Designing a minibinder against 3-beta hydroxysteroid dehydrogenase

The binder covered a surface made of an alanine-rich helix face, the exposed edge of a beta sheet, and a neighboring patch of methionines and aromatic rings. The target was a 3-beta hydroxysteroid dehydrogenase from Lactobacillaceae, and the binder was a 65-residue protein with three helices and a short strand.

Target sequence: MVPYLPELIARGNVIYPVGDQAMSFISRKDSAEAIANVAVRPYLRDKGQIYLLTQEKNYNMVELSRIMTEVTGEKIGYQPVSLEEFANIYRSEGDGDELASMYKAATMGLMDGVTDDFTRITGHTPQNMKDFLAENYKK

Starting binder: SLDKEKLEELLEEEKDKLFRRFGIPFQIRINFAELKEVFGKGTSREVVKAVIRLVRKQYDELFNQ

Predicted structure:
Amino acid sequence: MVPYLPELIARGNVIYPVGDQAMSFISRKDSAEAIANVAVRPYLRDKGQIYLLTQEKNYNMVELSRIMTEVTGEKIGYQPVSLEEFANIYRSEGDGDELASMYKAATMGLMDGVTDDFTRITGHTPQNMKDFLAENYKK
Amino acid sequence: SLDKEKLEELLEEEKDKLFRRFGIPFQIRINFAELKEVFGKGTSREVVKAVIRLVRKQYDELFNQ
């Protein structure tokens, strides 16, 4: 499932099976920059370093829906559902079971970590969620 | 040798293989010890393919507990 902005606006709700659990995110552009920097700088990887690339904050779905509302000007709420219900809703996209498994990790609190690894690698802060959504999910 | 700008370009080009299916991109955890050999001998494209393969493997392990 892709959170396509016109679909979200028409539906009025983010529908996810993560309850009130927070998750951390990072833009594709930022993750690509960080990975490229590690690749070309052996001192960042020659000791088998493990990085967790995240924005500076995590977000639960209430917080995320509020930012989406602010960015789009349309009221977007949050409707928590069960993992089974989520998988059924998105089964037609061919990935419902995989997507449900991904969000199961989030419900177990496995996806809420935050680090400053991106900043330590690149020397600057990652794009925050509001700016990311404004840039990538314009009306 | 590896070229940072080329790596960024290739990673952006391959974003559909890493991120499209998950909407807003989740955190990425990468254990670079598993990529040691490709960095010694690989081209930028080979490095990108190895990174993508590793990230997907780690997500599969995380998501299929």
């Amino acid at each position: 499932m892709v959170p396509y902005l016109p679909e979200l606006i028409a539906r009025g709700n983010v529908i996810y099976p993560v309850g009130d659990q927070a998750m951390s995110f990072i833009s594709r552009k930022d993750s690509a920059e960080a990975i490229a920097n590690v690749a070309v700088r052996p001192y960042l990887r020659d000791k088998g370093q493990i990085y967790l690339l995240t924005q500076e904050k995590n977000y639960n779905m209430v917080e995320l829906s509020r930012i989406m509302t602010e960015v789009t000007g349309e009221k977007i709420g949050y409707q928590p559902v069960s993992l089974e219900e989520f998988a059924n809703i998105y089964r037609s996209e061919g990935d419902g079971d995989e997507l449900a498994s991904m969000y199961k990790a989030a419900t177990m609190g496995l996806m809420d970590g935050v680090t400053d690894d991106f900043t330590r690698i690149t020397g600057h802060t990652p794009q925050n969620m509001k700016d990311f959504l404004a840039e990538n999910y314009k009306k | 040798s590896l070229d940072k700008e080329k790596l960024e370009e290739l990673l952006e080009e391959e974003k559909d293989k890493l991120f499209r299916r998950f909407g807003i991109p989740f955190q990425i955890r990468i254990n670079f010890a598993e990529l040691k050999e490709v960095f010694g001998k690989g081209t930028s494209r080979e490095v990108v393919k190895a990174v993508i393969r590793l990230v997907r493997k780690q997500y599969d392990e995380l998501f299929n507990q």

At the start, the binder's first helix lay along target residues R28 to V40. The following loop and strand made backbone hydrogen bonds with target S24, I26, Y51 and L53. The second helix reached target R45, and the end of the third rested near target M102.

Nothing was measured in a lab: all structures and outcomes here were computed predictions. Each variant was made from the baseline, the best design up to that point, and compared with it. Swaps always name binder residues.

1. The first variant was R21Q+R29M+F32L. Binder R21, in the first helix, had formed a salt bridge with target D95, and strand residue R29 had touched target I50. Binder F32, in the second helix, had sat against target V38, R45 and Y51. The variant ranked worse and was dropped. Q21 lost the salt bridge and met target R28, M29 added target L52, and L32 kept the ring's neighbors. Losing either the charge pair or the broad aromatic face may have mattered, but the swaps were not separated.

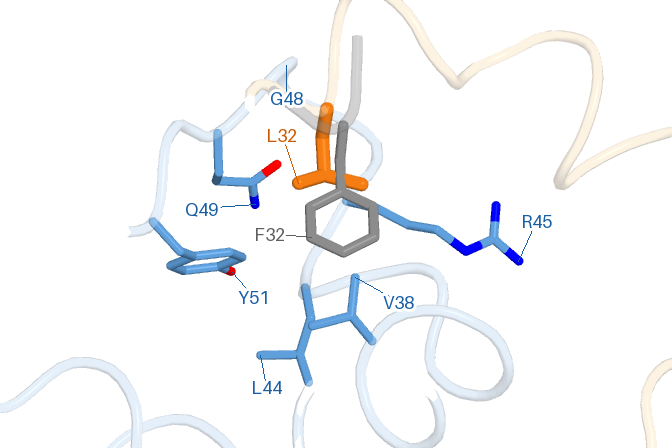
F32L beside target V38, R45, Q49 and Y51, with the old side chain in gray, the new one in orange and target residues in blue. Here and below, any dashes link polar atoms that lie close in one sampled model; a bond that most other predictions lack is treated as absent in the text.

2. K4T+F39E+F63Y changed one residue in each helix, in order. Binder K4 had lain across target A36, N37 and V40, F39 against target A39 and R45, and F63 against target S101, M102 and A105. Together the swaps were expected to hurt, and none was kept. T4 and E39 only grazed the target, while Y63 retained just target M102. A short threonine and a charged glutamate probably covered the helix's nonpolar face poorly, though the tyrosine could also have contributed.

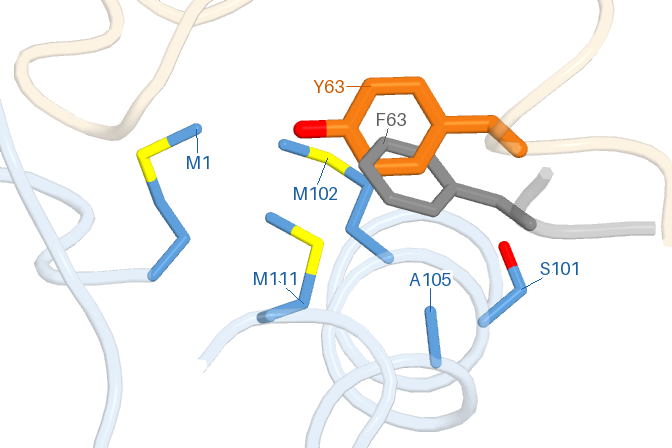
F63Y with target M1, S101, M102, A105 and M111.

3. D3A+F63Y paired the same tyrosine with a swap near the binder's N terminus. Binder D3 had only brushed target V40, whereas F63 had covered target S101, M102 and A105. This variant ranked worse, so the starting design stayed. A3 remained marginal. Y63 touched target S101 and made a backbone hydrogen bond to target K104, while binder Y59 took over target M102. Tyrosine was the likelier cause, perhaps because its hydroxyl suited this largely nonpolar patch poorly, but it was never tested alone.

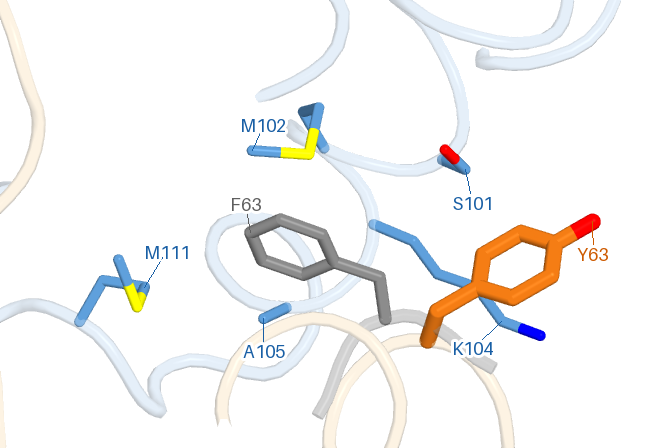
F63Y with target S101, M102, K104, A105 and M111.

4. Next came K4E+E8A+L62Q. In the first helix, binder K4 had sat near the like charge of target R41, and E8 had touched target E33 and A36. In the third, L62 had rested on target L110. The combination was expected to hurt and was discarded. E4 gained a salt bridge with target R41 and a hydrogen bond to target N37, but A8 and Q62 hardly reached the surface, and binder F32 lost its backbone bond to target Q49. These losses apparently outweighed the new polar pairings.

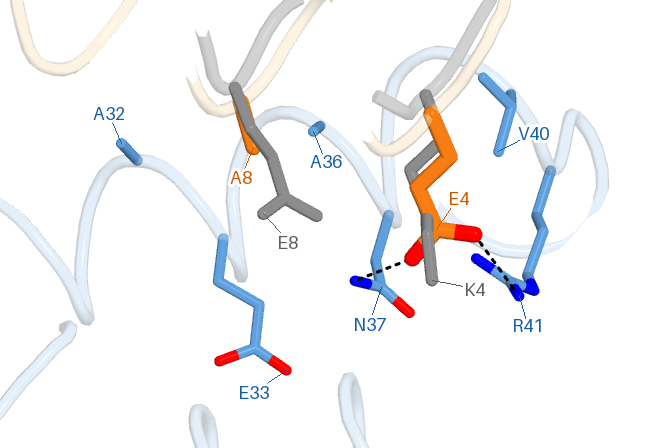
K4E+E8A along target A32, E33, A36, N37, V40 and R41.

5. F39I replaced the second-helix ring that had leaned on target A39 and R45. It ranked better and became the baseline. I39 kept both neighbors. Elsewhere, binder F32 reached target I35, binder D16 met target R28, and binder F22 formed a backbone bond with target V2. A smaller side chain that was still hydrophobic may have let the binder settle more comfortably against the helix.

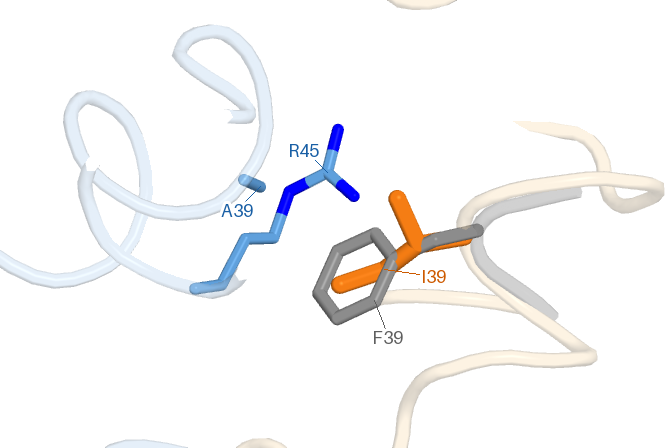
F39I next to target A39 and R45.

6. Q27M altered the loop before the strand. Binder Q27 had touched target L52 and M111, with hydrogen bonds to target S24 and the backbone of target M111. The ranking was essentially unchanged, and the swap was not adopted. M27 gave up the side-chain hydrogen bonds but kept its backbone bond to target S24 and lay against the same residues. Nonpolar contact plausibly made up for the polar bonds.

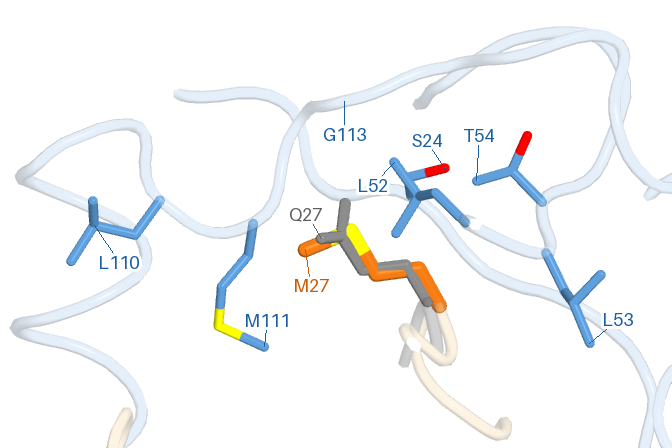
Q27M among target S24, L52, L53, L110 and M111.

7. E8V replaced the first-helix glutamate that had touched target E33 and A36. It was expected to make little difference, and the baseline stood. V8 met target A32 instead, and the contacts that binder D16 and F22 had recently gained disappeared. Removing a negative charge near target E33 did not appear sufficient to help.

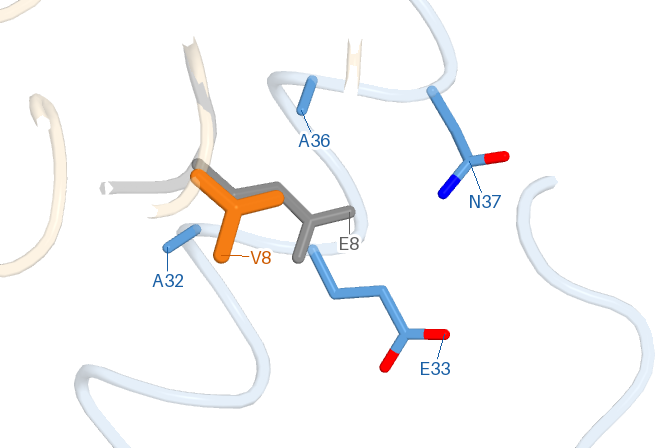
E8V facing target A32, E33, A36 and N37.

8. L2S+R21Y changed both ends of the first helix region. Binder L2 had skimmed target A39 and V40, while R21 had made salt bridges with target E93 and D95 and a hydrogen bond to target Y4. The variant ranked far worse and was rejected. S2 had no lasting contact, and Y21 hydrogen-bonded to target E98 instead. Neutral tyrosine could not replace arginine's charge pairing with the acidic patch. That explanation also fitted variant 1, although neither variant isolated position 21.

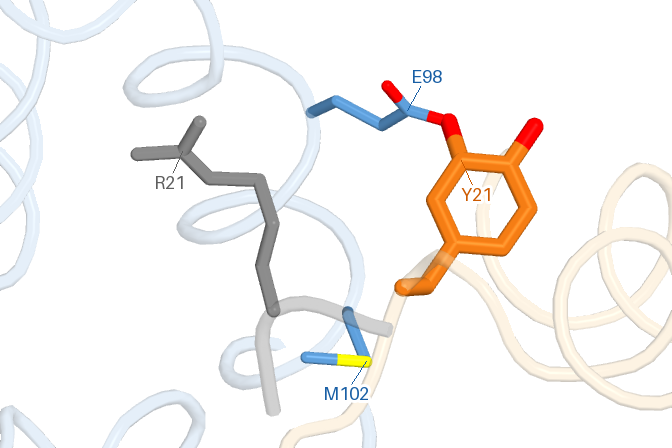
R21Y near target E98 and M102, with the old binder laid onto the new pose.

9. E12D+Q27M shortened a first-helix glutamate that had rested on target K29 and again replaced the glutamine beside target S24, L52 and M111. The pair ranked about level with the baseline and was not kept. D12 made only glancing contact with target R28, K29 and A32, and M27 behaved as before. The contact with target K29 therefore seemed to contribute little.

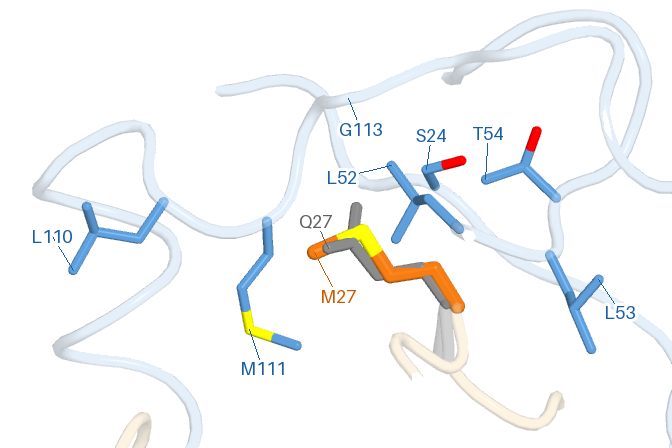
Q27M with target S24, L52, T54, M111 and G113.

10. F63M exchanged the third-helix ring, then touching target S101 and M102, for a flexible chain. No real change was expected, so phenylalanine stayed. M63 touched only target S101. An aromatic ring seemed unnecessary here, at least when its replacement was also nonpolar.

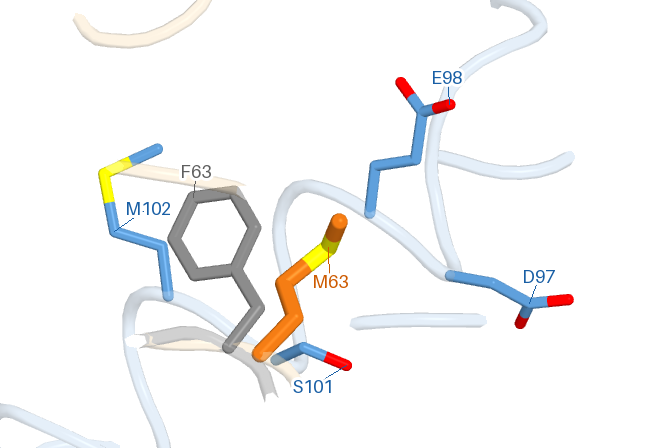
F63M beside target D97, E98, S101 and M102.

11. E8R+I24M+Q27M combined a charge reversal with two loop swaps. Binder E8 had touched target E33 and A36, I24 had nestled among target V2, F25, M129, F132 and L133, and Q27 had bonded to target S24 and M111. The set was expected to help, and all three swaps entered the baseline. R8 lay against target A32 and E33, M24 kept only target F25, and M27 sat as before. Nearby, binder P25 gained target F132 and binder I28 gained target I26. Since Q27M alone had been neutral, the gain probably involved the other swaps, perhaps through a positive charge near target E33 or a resettled loop. The contacts did not decide the matter.

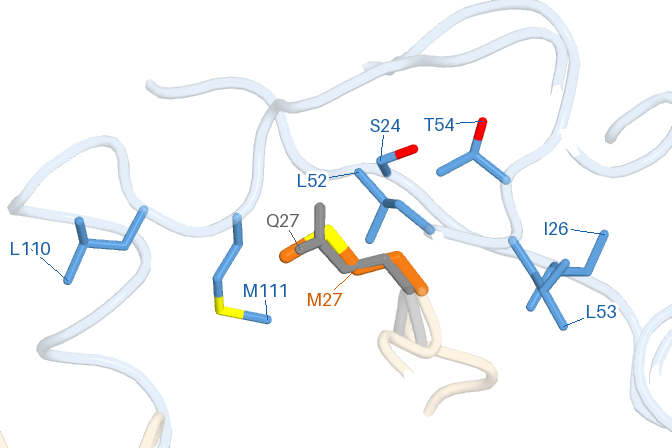
Q27M amid target S24, I26, L52, L53 and M111.

12. K4R+E12D preserved both charges in the first helix. Binder K4 had covered target A36, N37 and V40, and E12 had touched target K29. The variant ranked about the same and was set aside. R4 added a hydrogen bond to target N37 but remained near the positive target R41, and D12 scarcely reached the surface. These conservative swaps probably altered too little to register.

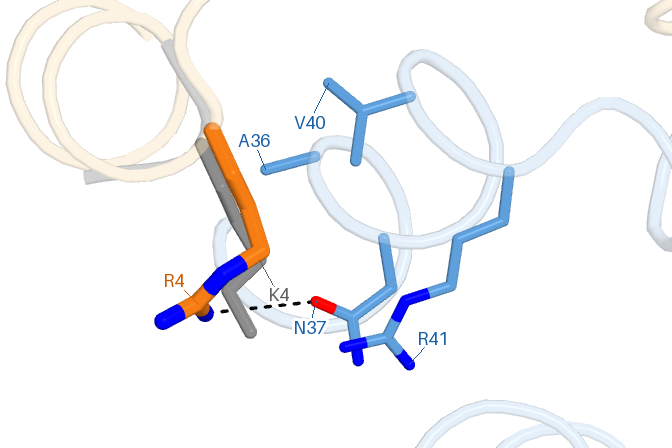
K4R across target A36, N37, V40 and R41.

13. M27L+N31V changed residues at either end of the strand. Binder M27 had lain against target S24, L52 and M111, and N31 against target I50. The pair was expected to hurt greatly and was dropped. The binder could not be placed reliably, so no contacts could explain the result. Branched side chains might have disturbed the strand's fit, but that remained a guess.

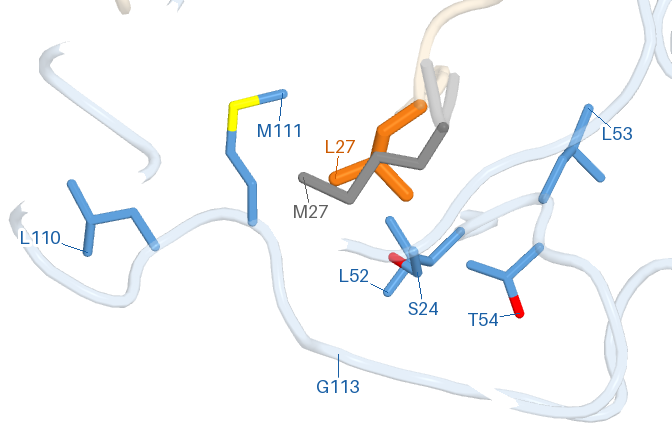
M27L with target S24, L52, L53, L110 and M111.

14. In I28L+R29Q+V51I, two swaps fell in the strand and one in the third helix. Binder I28 had touched target I26 and bonded to the backbone of target L53, R29 had touched target I50, and V51 had touched target I35. This variant ranked far worse, leaving the baseline in place. L28 kept the backbone bond but leaned on target L53 instead of I26, while Q29 and I51 retained their partners. Such modest shifts did not account for so large a drop. One possibility was that leucine, which favors strands less than isoleucine does, supported this segment poorly.

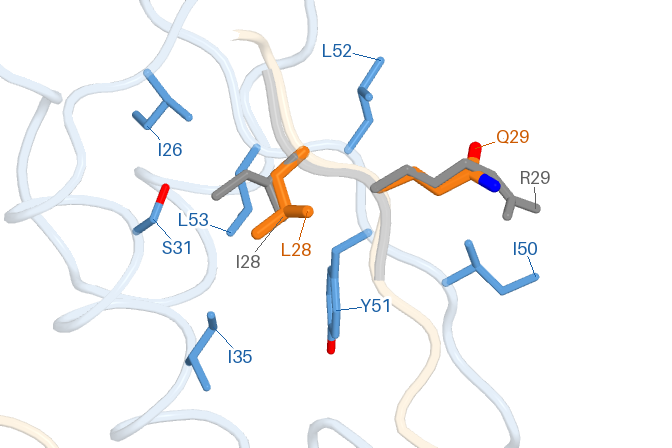
I28L+R29Q near target I26, I35, I50, Y51, L52 and L53.

15. E12D+K15L changed successive turns of the first helix. Binder E12 had touched target K29, and K15 had touched target R28 and S31. The variant ranked better, and both swaps were carried forward. L15 settled on target S31 and A32, and D12 formed a salt bridge with target R28. Near the target's N terminus, binder F19 met target Y4, binder R20 paired with target E7, and binder G23 made a backbone bond to target L5. Earlier variants containing E12D had been neutral, so removing the lysine may have freed target R28 to pair with aspartate. K15L was not tested alone, however.

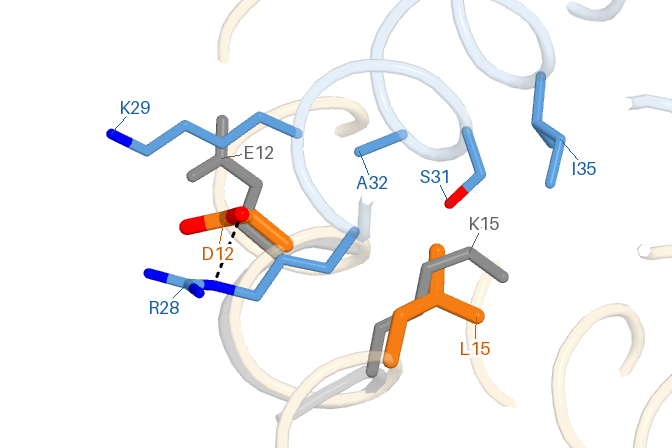
E12D+K15L against target R28, K29, S31, A32 and I35.

16. F26A removed the loop's aromatic ring from among target F25, Y103 and M111. It was expected to hurt, and phenylalanine was retained. A26 made only faint contact, and binder F19 and R20 lost their contacts with the target's N-terminal segment. A methyl group most likely could not fill the hydrophobic space that the ring had occupied.

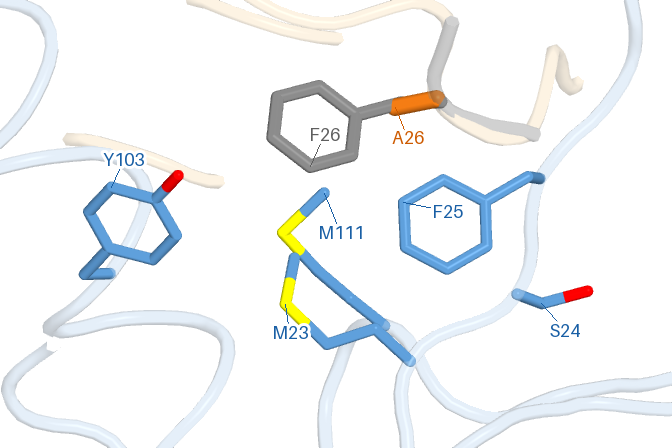
F26A among target M23, S24, F25, Y103 and M111.

The best design was variant 15, which carried E8R+E12D+K15L+I24M+Q27M+F39I. It ranked far better than the start, and its interface was predicted with confidence.

Final binder: SLDKEKLRELLDEELDKLFRRFGMPFMIRINFAELKEVIGKGTSREVVKAVIRLVRKQYDELFNQ

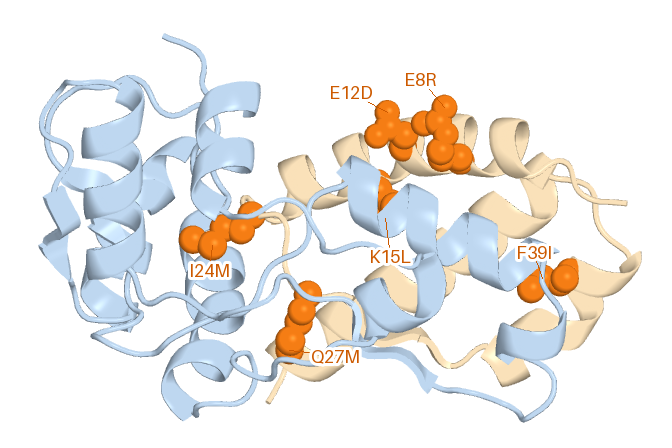
The final complex, with the target in pale blue, the binder in pale orange and the side chains that differ from the start as orange spheres.

The predictions favored a binder whose residues 25 to 32 paired through the backbone with target S24, I26, Q49, Y51 and L53. Within that stretch, position 26 called for a large hydrophobic side chain, the clearest lesson from a single swap, while position 27 accepted glutamine or methionine. Binder I28, R29, N31 and F32 were best left alone, since every combination that altered them ranked worse. Just upstream, binder M24 ended up among target L5, Y16, M23, F25 and Y103.

Along the target helix, the predictions favored isoleucine at binder position 39, and leucine at 15 together with aspartate at 12, facing target R28. The preferred combination also had arginine at binder position 8, while position 63 tolerated phenylalanine or methionine. The changes to avoid, on evidence from combined swaps, were removing the positive charge at binder position 21 and making positions 39, 62 or 63 more polar.